The target was a MarR family transcriptional regulator from Anaerostipes.

Target sequence: MYEDDGIYHLLLKINHKNFAIGFAYLKEAGLHPGQMPLITSLYKKEGVTQKEIADKLGIKPSTINVMIRRLEKKEFVIRKQDPEDQRRSLVYLTVHGRQIYEKISGAAVDIKDQVMNTFTEDEKEELFRLLTKFYEGLEKLVDLEMGTCKCKE

Starting minibinder: MTEDERKVNELFEAYELAKPELNEAERISNELFAAGDHKEAVDTLDFALVEAFGRIERRSLRLQE

Predicted complex (target, then binder):
């Protein structure tokens, strides 16, 4: 029997479980969730300067340097001098770092499939529709609070 | 320890702290829900999630400073 409080309680527990599962997989891989924006950025485009990474992520360059050094110690990234500009140091994923990122991405897909494979296609479609309806309701409330609601314009 | 290293450490610690805090909050929340205290169960887990994720967000924003 689903009451409104029961629905909200379940959503909160789902949020907690997603956090716990994701954190456990990253920790086993030797990564911390705080490092993921940096590694994801390099996976998409490596051979970039620390400043370029800092600008993309909105993080102070000296702080990016700390994070890169920690990843270097674990052999996830390396830094190379730009052969065309010796003042520049370019950051790359190692073979190990790329393999680990791909393993984490594959594991996330596997977990999602294990949960979703218990659903029929009709159930997935209905779940998506209902979750979309819930999300849109919340989004309208956030927009109203921030003064960006279309009905206010 | 540099200020930048301290900021990164604090972010990482916020993640580590969230794990036991949320586990305990969910345990308590489940007990409250089973006892019929449904609003209190929701509030307990909700406040814990807001605090844990808020701590992470605040530490993440400090990396921009």
């Amino acid at each position: 029997m689903y009451e409104d409080d029961g629905i909200y309680h379940l959503l909160l527990k789902i949020n907690h479980k997603n956090f716990a599962i994701g954190f456990a997989y990253l920790k086993e891989a030797g990564l911390h969730p705080g490092q993921m924006p940096l590694i994801t950025s390099l996976y998409k485009k490596e051979g970039v300067t620390q400043k370029e990474i800092a600008d993309k992520l909105g993080i102070k360059p000296s702080t990016i340097n700390v994070m890169i050094r920690r990843l270097e110690k674990k052999e996830f990234v390396i830094r190379k001098q730009d052969p065309e500009d010796q003042r520049r140091s370019l950051v790359y994923l190692t073979v190990h770092g790329r393999q680990i990122y791909e393993k984490i991405s594959g594991a996330a897909v596997d977990i999602k499939d294990q949960v979703m494979n218990t659903f029929t296609e009709d159930e997935k479609e209905e779940l998506f529709r209902l979750l979309t309806k819930f999300y849109e309701g919340l989004e309208k409330l956030v927009d109203l609070e921030m003064g960006t609601c279309k009905c206010k314009e | 320890m540099t200020e930048d290293e301290r900021k990164v450490n604090e972010l990482f610690e916020a993640y580590e702290l969230a794990k036991p805090e949320l586990n305990e909050a969910e345990r308590i929340s489940n007990e409250l829900f089973a006892a019929g205290d449904h609003k209190e169960a929701v509030d307990t887990l909700d406040f814990a999630l807001v605090e844990a994720f808020g701590r992470i967000e605040r530490r993440s924003l400090r990396l921009q400073e």

All structures and effects on binding described here were computational predictions, not measurements.

## Mutant 1: N9D

N9, in the binder's first helix, was hydrogen-bonded to target R70. The computed binding call for N9D was a gain. The aspartate formed a salt bridge with the same arginine, probably adding charge attraction while keeping almost the same shape as the amide. This mutant became the parent sequence, the design on which further edits were made.

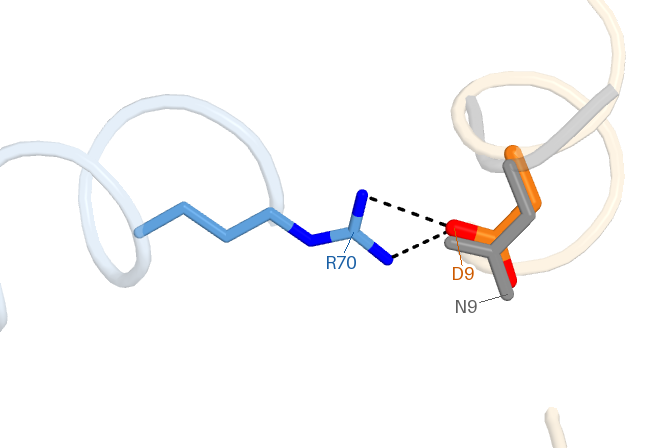
N9D beside target R70, with the old side chain in gray, the new one in orange and target residues in blue. Dashes in these pictures mark polar contacts in a single prediction; only those that persist from model to model count as bonds in the text.

## Mutant 2: V8Y

Binder V8 sat against target V66, M67 and R70. What V8Y did was sharply reduce predicted binding. The mutant could not be placed reliably on the target, so its contacts were unknown. A tyrosine ring was plausibly too large for a space that suited valine, and V8 was kept.

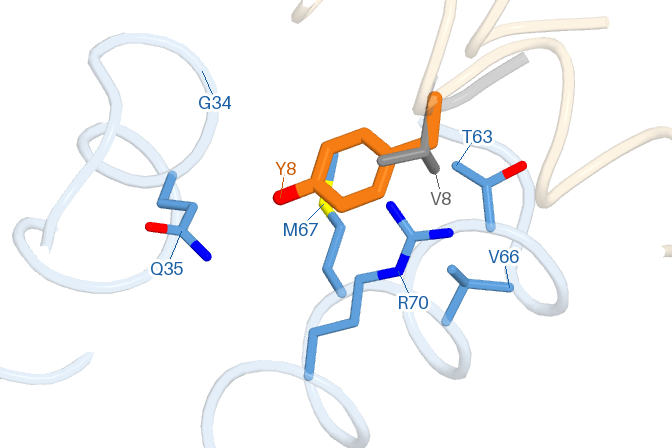
V8Y among target G34, Q35, T63, V66, M67 and R70.

## Mutant 3: K19M

Binder K19 lay against target F23, its positive charge close to that of target K27. Once K19M was in the sequence, predicted affinity was essentially unchanged. Methionine removed the charge and touched target F19, A20 and F23, but binder E16 lost contact with target F23, and binder Q64 with target G58. These changes may have offset one another. The edit was not carried forward.

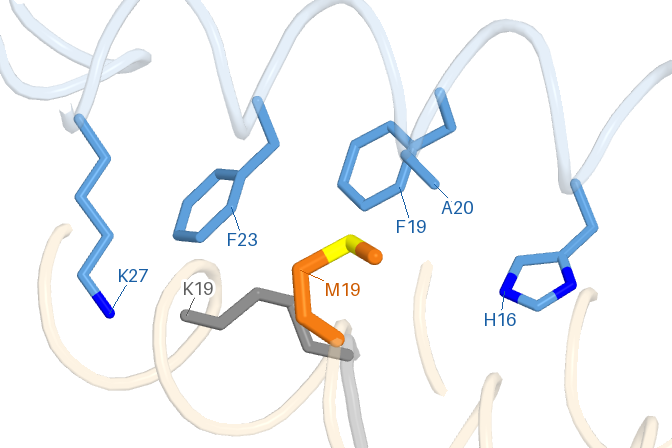
K19M with target H16, F19, A20, F23 and K27.

## Mutant 4: Y15W/R59K

Binder Y15 rested on target F19, H32, P33 and G34, while R59, in the binder's second helix, had no consistent partner. The predicted effect of Y15W/R59K was roughly neutral for binding. Tryptophan kept the tyrosine's contacts except for target G34, K59 remained unengaged, and binder K19 was no longer close to target K27. The site seemed to accommodate a larger ring, although the edits were not tested separately. Neither was retained.

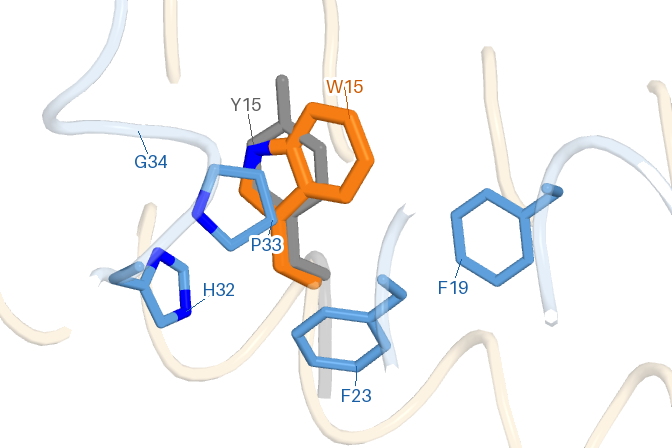
Y15W with target F19, F23, H32, P33 and G34.

## Mutant 5: Y15F

Y15F removed the hydroxyl from the binder ring that met target F19, H32, P33 and G34. The modelled interaction with the target was largely unaffected. Phenylalanine preserved those contacts and also reached target F23, suggesting that the hydroxyl contributed little on this patch. The parent sequence kept Y15.

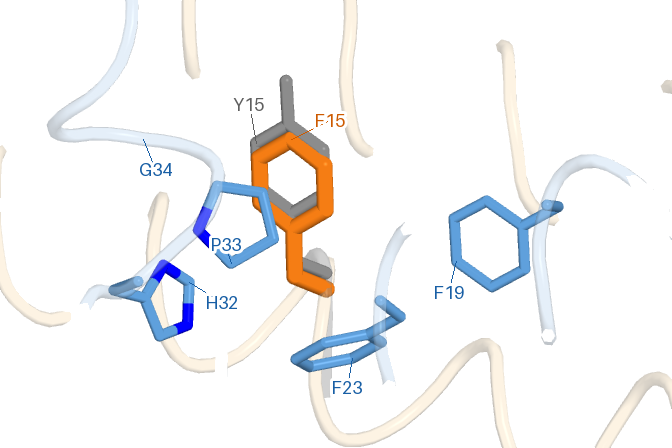
Y15F beside target F19, F23, H32, P33 and G34.

## Mutant 6: F53V

F53, in the binder's second helix, leaned on target F19. The computed binding call for F53V was a loss. Valine made no lasting contact with the target, probably because it was too short to reach the aromatic ring that phenylalanine had helped cover. F53 stayed.

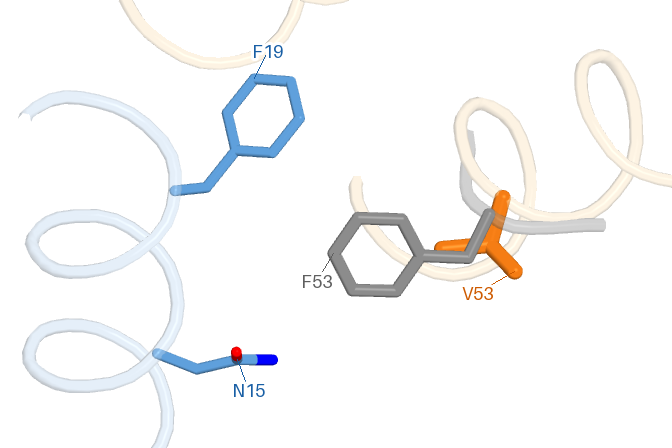
F53V near target N15 and F19.

## Mutant 7: V8D

V8D put a charge where the binder's valine had nestled against target V66, M67 and R70. What it did was cut predicted binding severely, leaving no dependable picture of the complex. Although target R70 offered an opposite charge, stripping water from a carboxylate beside nonpolar side chains was probably too costly. Together with V8Y, this suggested a need for a compact hydrophobic residue, and valine remained.

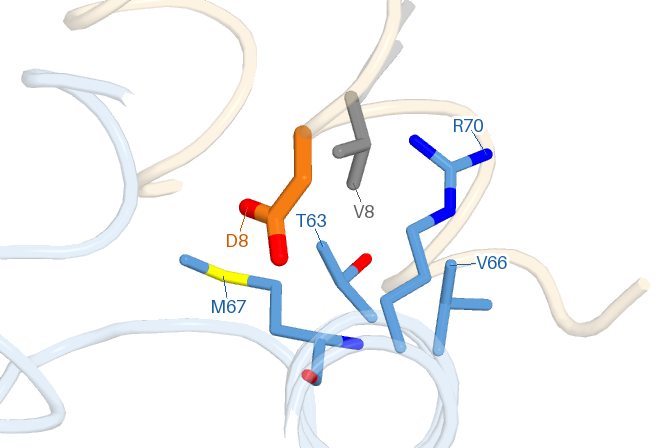
V8D, laid onto the parent sequence's pose, with target T63, V66, M67 and R70.

## Mutant 8: A41F

A41, in the binder's second helix, only grazed target H9. With A41F in the sequence, predicted affinity was lower. The new ring lay against target D5 and H9, so the contacts alone did not explain the decline. Crowding, or a nonpolar ring shielding the target's aspartate from water, may have contributed. The edit was dropped.

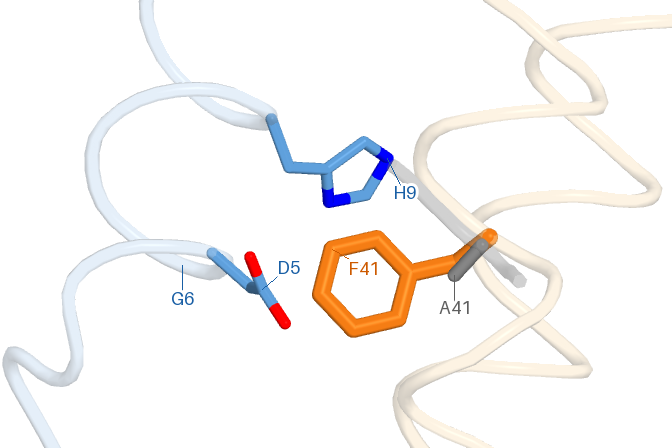
A41F with target D5, G6 and H9.

## Mutant 9: D9W

D9W replaced the binder aspartate that formed a salt bridge with target R70. Its predicted effect was strongly unfavorable for binding, and no trustworthy arrangement of the complex emerged. Tryptophan could not supply the negative charge, and its bulk may also have been hard to fit where the smaller asparagine and aspartate had sat. D9 was retained.

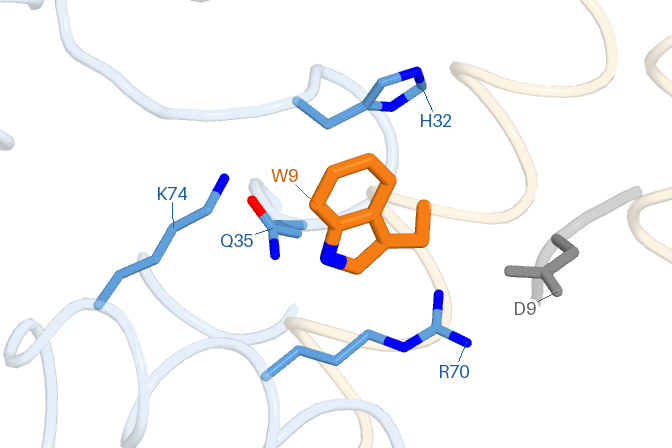
D9W, laid onto the parent sequence's pose, with target H32, Q35, R70 and K74.

## Mutant 10: K19Y

K19Y replaced the binder lysine that touched target F23 and sat near the like charge of target K27. The modelled interaction benefited. Tyrosine spread across target F19, A20, F23 and A24, although binder Q64 lost its contact with target G58. Since methionine had removed the charge without a gain, the likely advantage was the fit of a broad ring on this nonpolar helix face. K19Y joined N9D in the parent sequence.

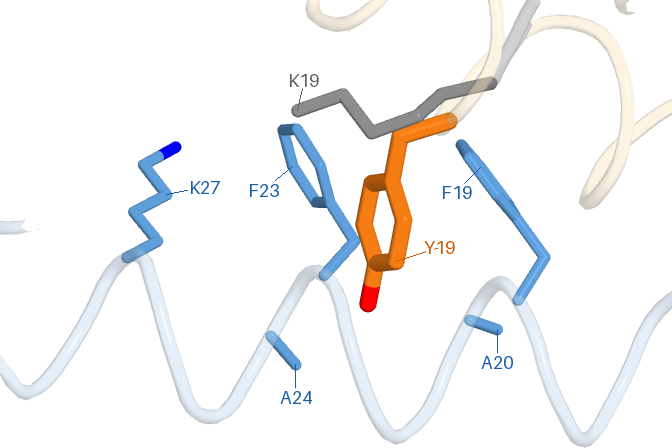
K19Y with target F19, A20, F23, A24 and K27.

## Mutant 11: Y19H

Binder Y19 now covered target F19, A20, F23 and A24. For Y19H, the computed binding call was a loss. Histidine held on to target F23 alone, suggesting that a smaller, more polar ring covered this hydrophobic surface less well. Tyrosine stayed in place.

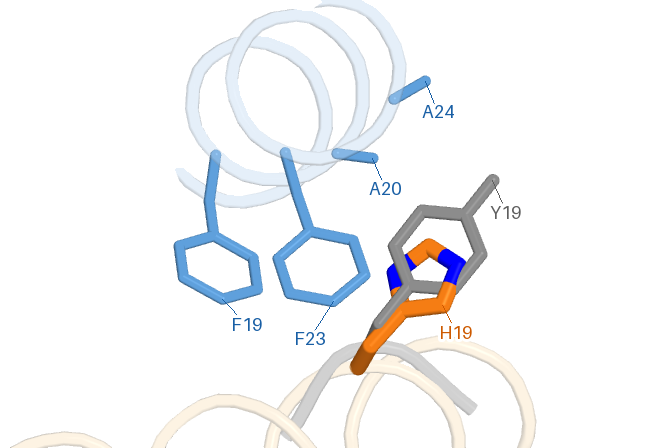
Y19H against target F19, A20, F23 and A24.

## Mutant 12: P20V/N23F

In the binder's first helix, P20 had no regular contact with the target, and N23 was hydrogen-bonded to target H16. What P20V/N23F did was boost predicted binding. Binder F23 settled against target H16 and A20, while V20 stayed out of contact. Elsewhere, binder Y15 reached target F23, binder H38 gained a hydrogen bond to target E3, and binder Y19 lost target F19.

The new ring may have extended the hydrophobic interface, and replacing proline may have steadied the helix, but neither edit could be credited alone. Both entered the parent sequence.

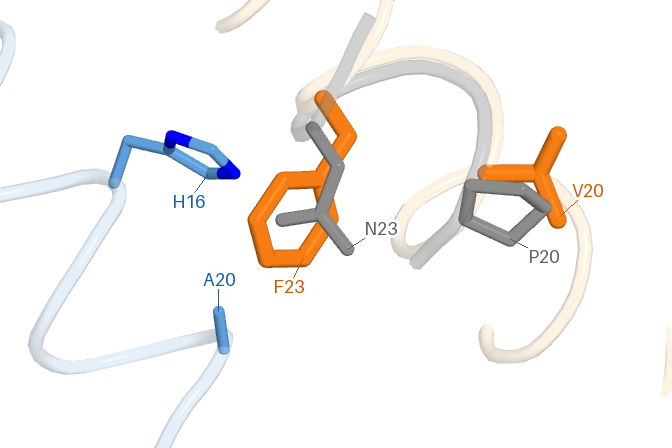
P20V/N23F with target H16 and A20.

## Mutant 13: D46Y

D46, in the binder's second helix, lay against target L12. Once D46Y was in the sequence, expected affinity stayed about level. Tyrosine met the same leucine, and binder Y15 lost contact with target F23. The larger side chain found no additional partner, which may be why it offered no advantage. The parent sequence kept D46.

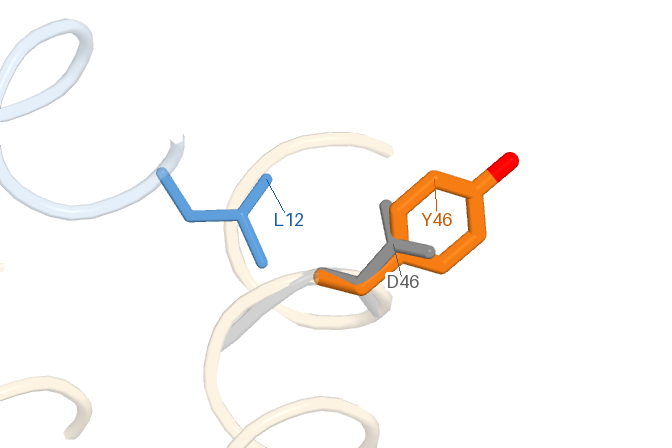
D46Y beside target L12.

## Mutant 14: L63Y

Near the binder's C-terminus, L63 fitted against target I59 and T63 and made a backbone-to-backbone hydrogen bond with target K60. The predicted effect of L63Y was unfavorable for binding. Tyrosine lost those contacts, and its backbone bonded to that of target G58 instead. Binder L61 took over the contacts with target I59 and T63, while binder H38 lost its bond to target E3. The ring apparently fitted the leucine's site poorly and shifted this end of the binder. L63 was kept.

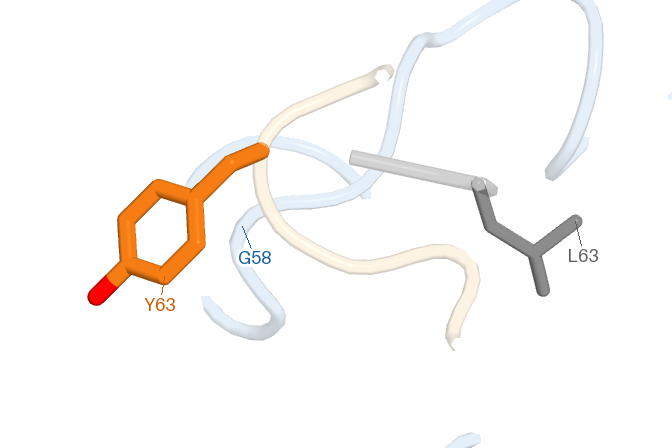
L63Y near target G58, with the old binder laid onto the new pose.

## Mutant 15: D4T

Binder D4 formed a salt bridge with target K60 and sat against target S62 and T63, hydrogen-bonding to both. The modelled interaction between the target and the D4T mutant suffered. Threonine touched target S62, T63 and V66, but the salt bridge and hydrogen bonds were gone, which was the likeliest cause. Binder V8 also lost target M67 and binder L63 lost target I59, while binder E65 gained a backbone hydrogen bond with target K60. The edit was discarded.

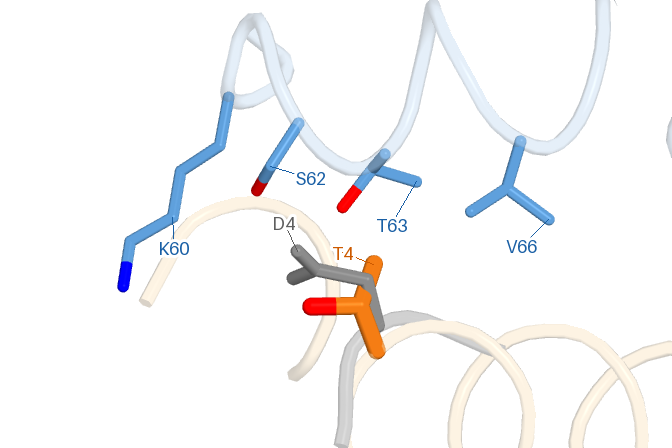
D4T with target K60, S62, T63 and V66.

## Mutant 16: S29T

Binder S29 was hydrogen-bonded to target H9. The computed binding call for S29T was no appreciable change. Threonine kept the bond and added some packing against the histidine, but its extra methyl group apparently mattered little. The parent sequence retained serine.

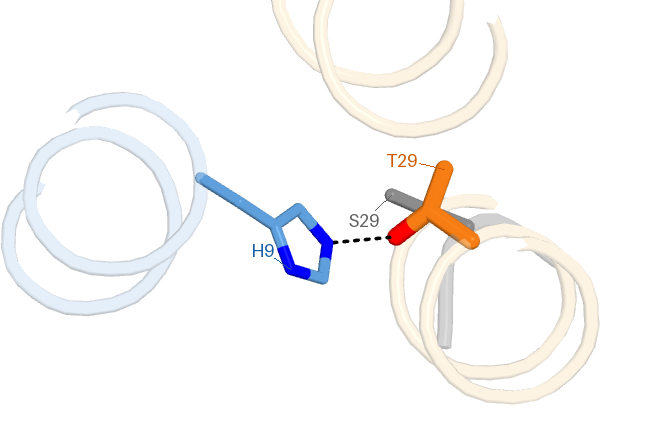
S29T beside target H9.

## Mutant 17: Y19I

In the current parent sequence, binder Y19 rested on target A20 and F23. What Y19I did was greatly weaken predicted binding. Isoleucine touched target F19, A20 and F23, while binder Y15 lost target F23. These contacts did not explain so large a drop, particularly as Y15 had lost the same contact in the neutral D46Y mutant. A side chain branched close to the backbone may have been a poor substitute for a long, flat ring. Y19 stayed.

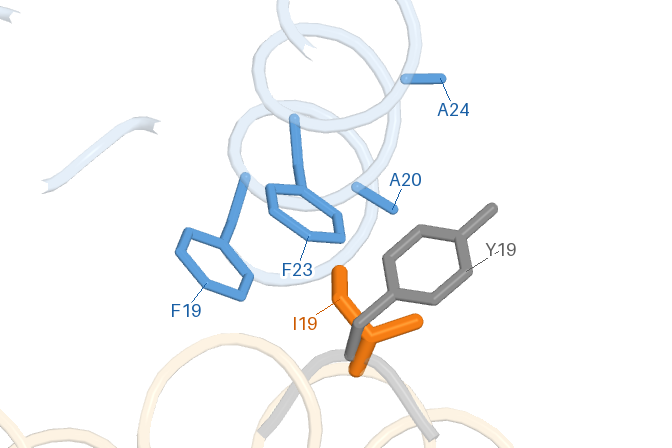
Y19I with target F19, A20, F23 and A24.

## Mutant 18: L22Y

L22, in the binder's first helix, was tucked against target H16 and F19. With L22Y in the sequence, predicted affinity was much lower. Tyrosine kept only target H16. Further away, binder Y15, H38 and D46 lost their respective contacts with target F23, E3 and L12, and binder E65 gained a backbone hydrogen bond with target K60. Such scattered changes suggested that the larger ring disturbed the seating of both binder helices. Leucine was retained.

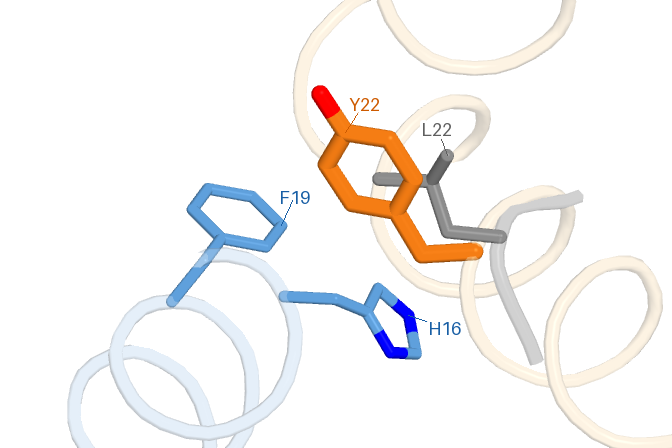
L22Y beside target H16 and F19.

## Mutant 19: Q64S

Binder Q64 only brushed target G58 and I59. The predicted effect of Q64S was about neutral for binding. Serine made similarly glancing contact with target G58, I59 and K60, consistent with a peripheral position that contributed little. The edit was not adopted.

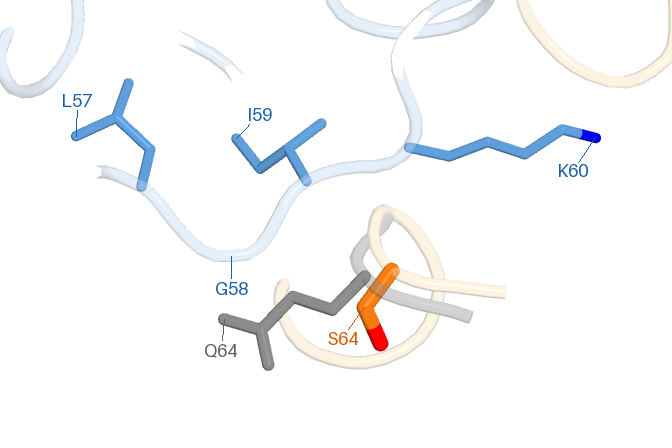
Q64S near target L57, G58, I59 and K60.

## The resulting design

The best design overall was N9D/K19Y/P20V/N23F. It was predicted to bind far better than the starting minibinder, and its interface was modelled with confidence.

Final sequence: MTEDERKVDELFEAYELAYVELFEAERISNELFAAGDHKEAVDTLDFALVEAFGRIERRSLRLQE

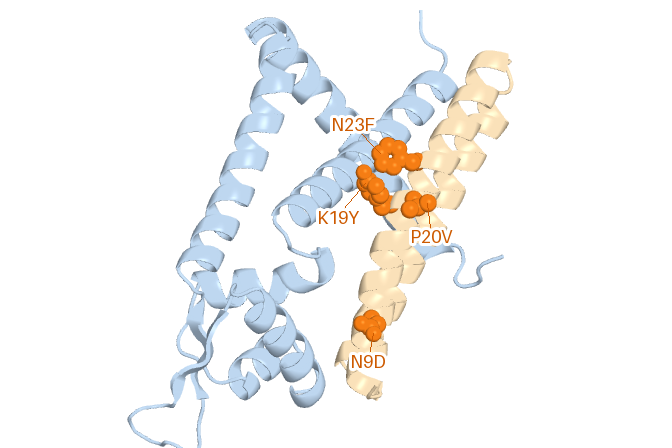
The whole final complex, with the target in pale blue, the binder in pale orange and the side chains that differ from the start as orange spheres.

## What the predictions favored

Around target K60 to R70, the predictions favored short acidic side chains flanking a compact hydrophobic one. Binder D4 paired with target K60, S62 and T63, binder D9 paired with target R70, and binder V8 sat against target V66 and M67. Leucine was preferred over tyrosine at binder position 63, beside target I59 and T63.

Along the target helix bearing H16, F19, A20 and F23, they favored hydrophobic coverage of particular shapes: tyrosine at binder position 19, leucine at 22, phenylalanine at 53 and an aromatic ring at 15, where the choice of ring mattered little. Binder F23 and V20 were favored as a pair. Binder F12, E26, N30, F33, V42, L45 and L49 also lined the interface, but their preferences went untested. The edits at binder positions 29, 46 and 64 made little difference.

The predictions argued most strongly against tyrosine or aspartate at binder position 8, tryptophan at 9, isoleucine at 19 and tyrosine at 22. They also disfavored threonine at 4, histidine at 19, phenylalanine at 41 and valine at 53. Added bulk was generally a poor bet where a small or aliphatic side chain already fitted against the target.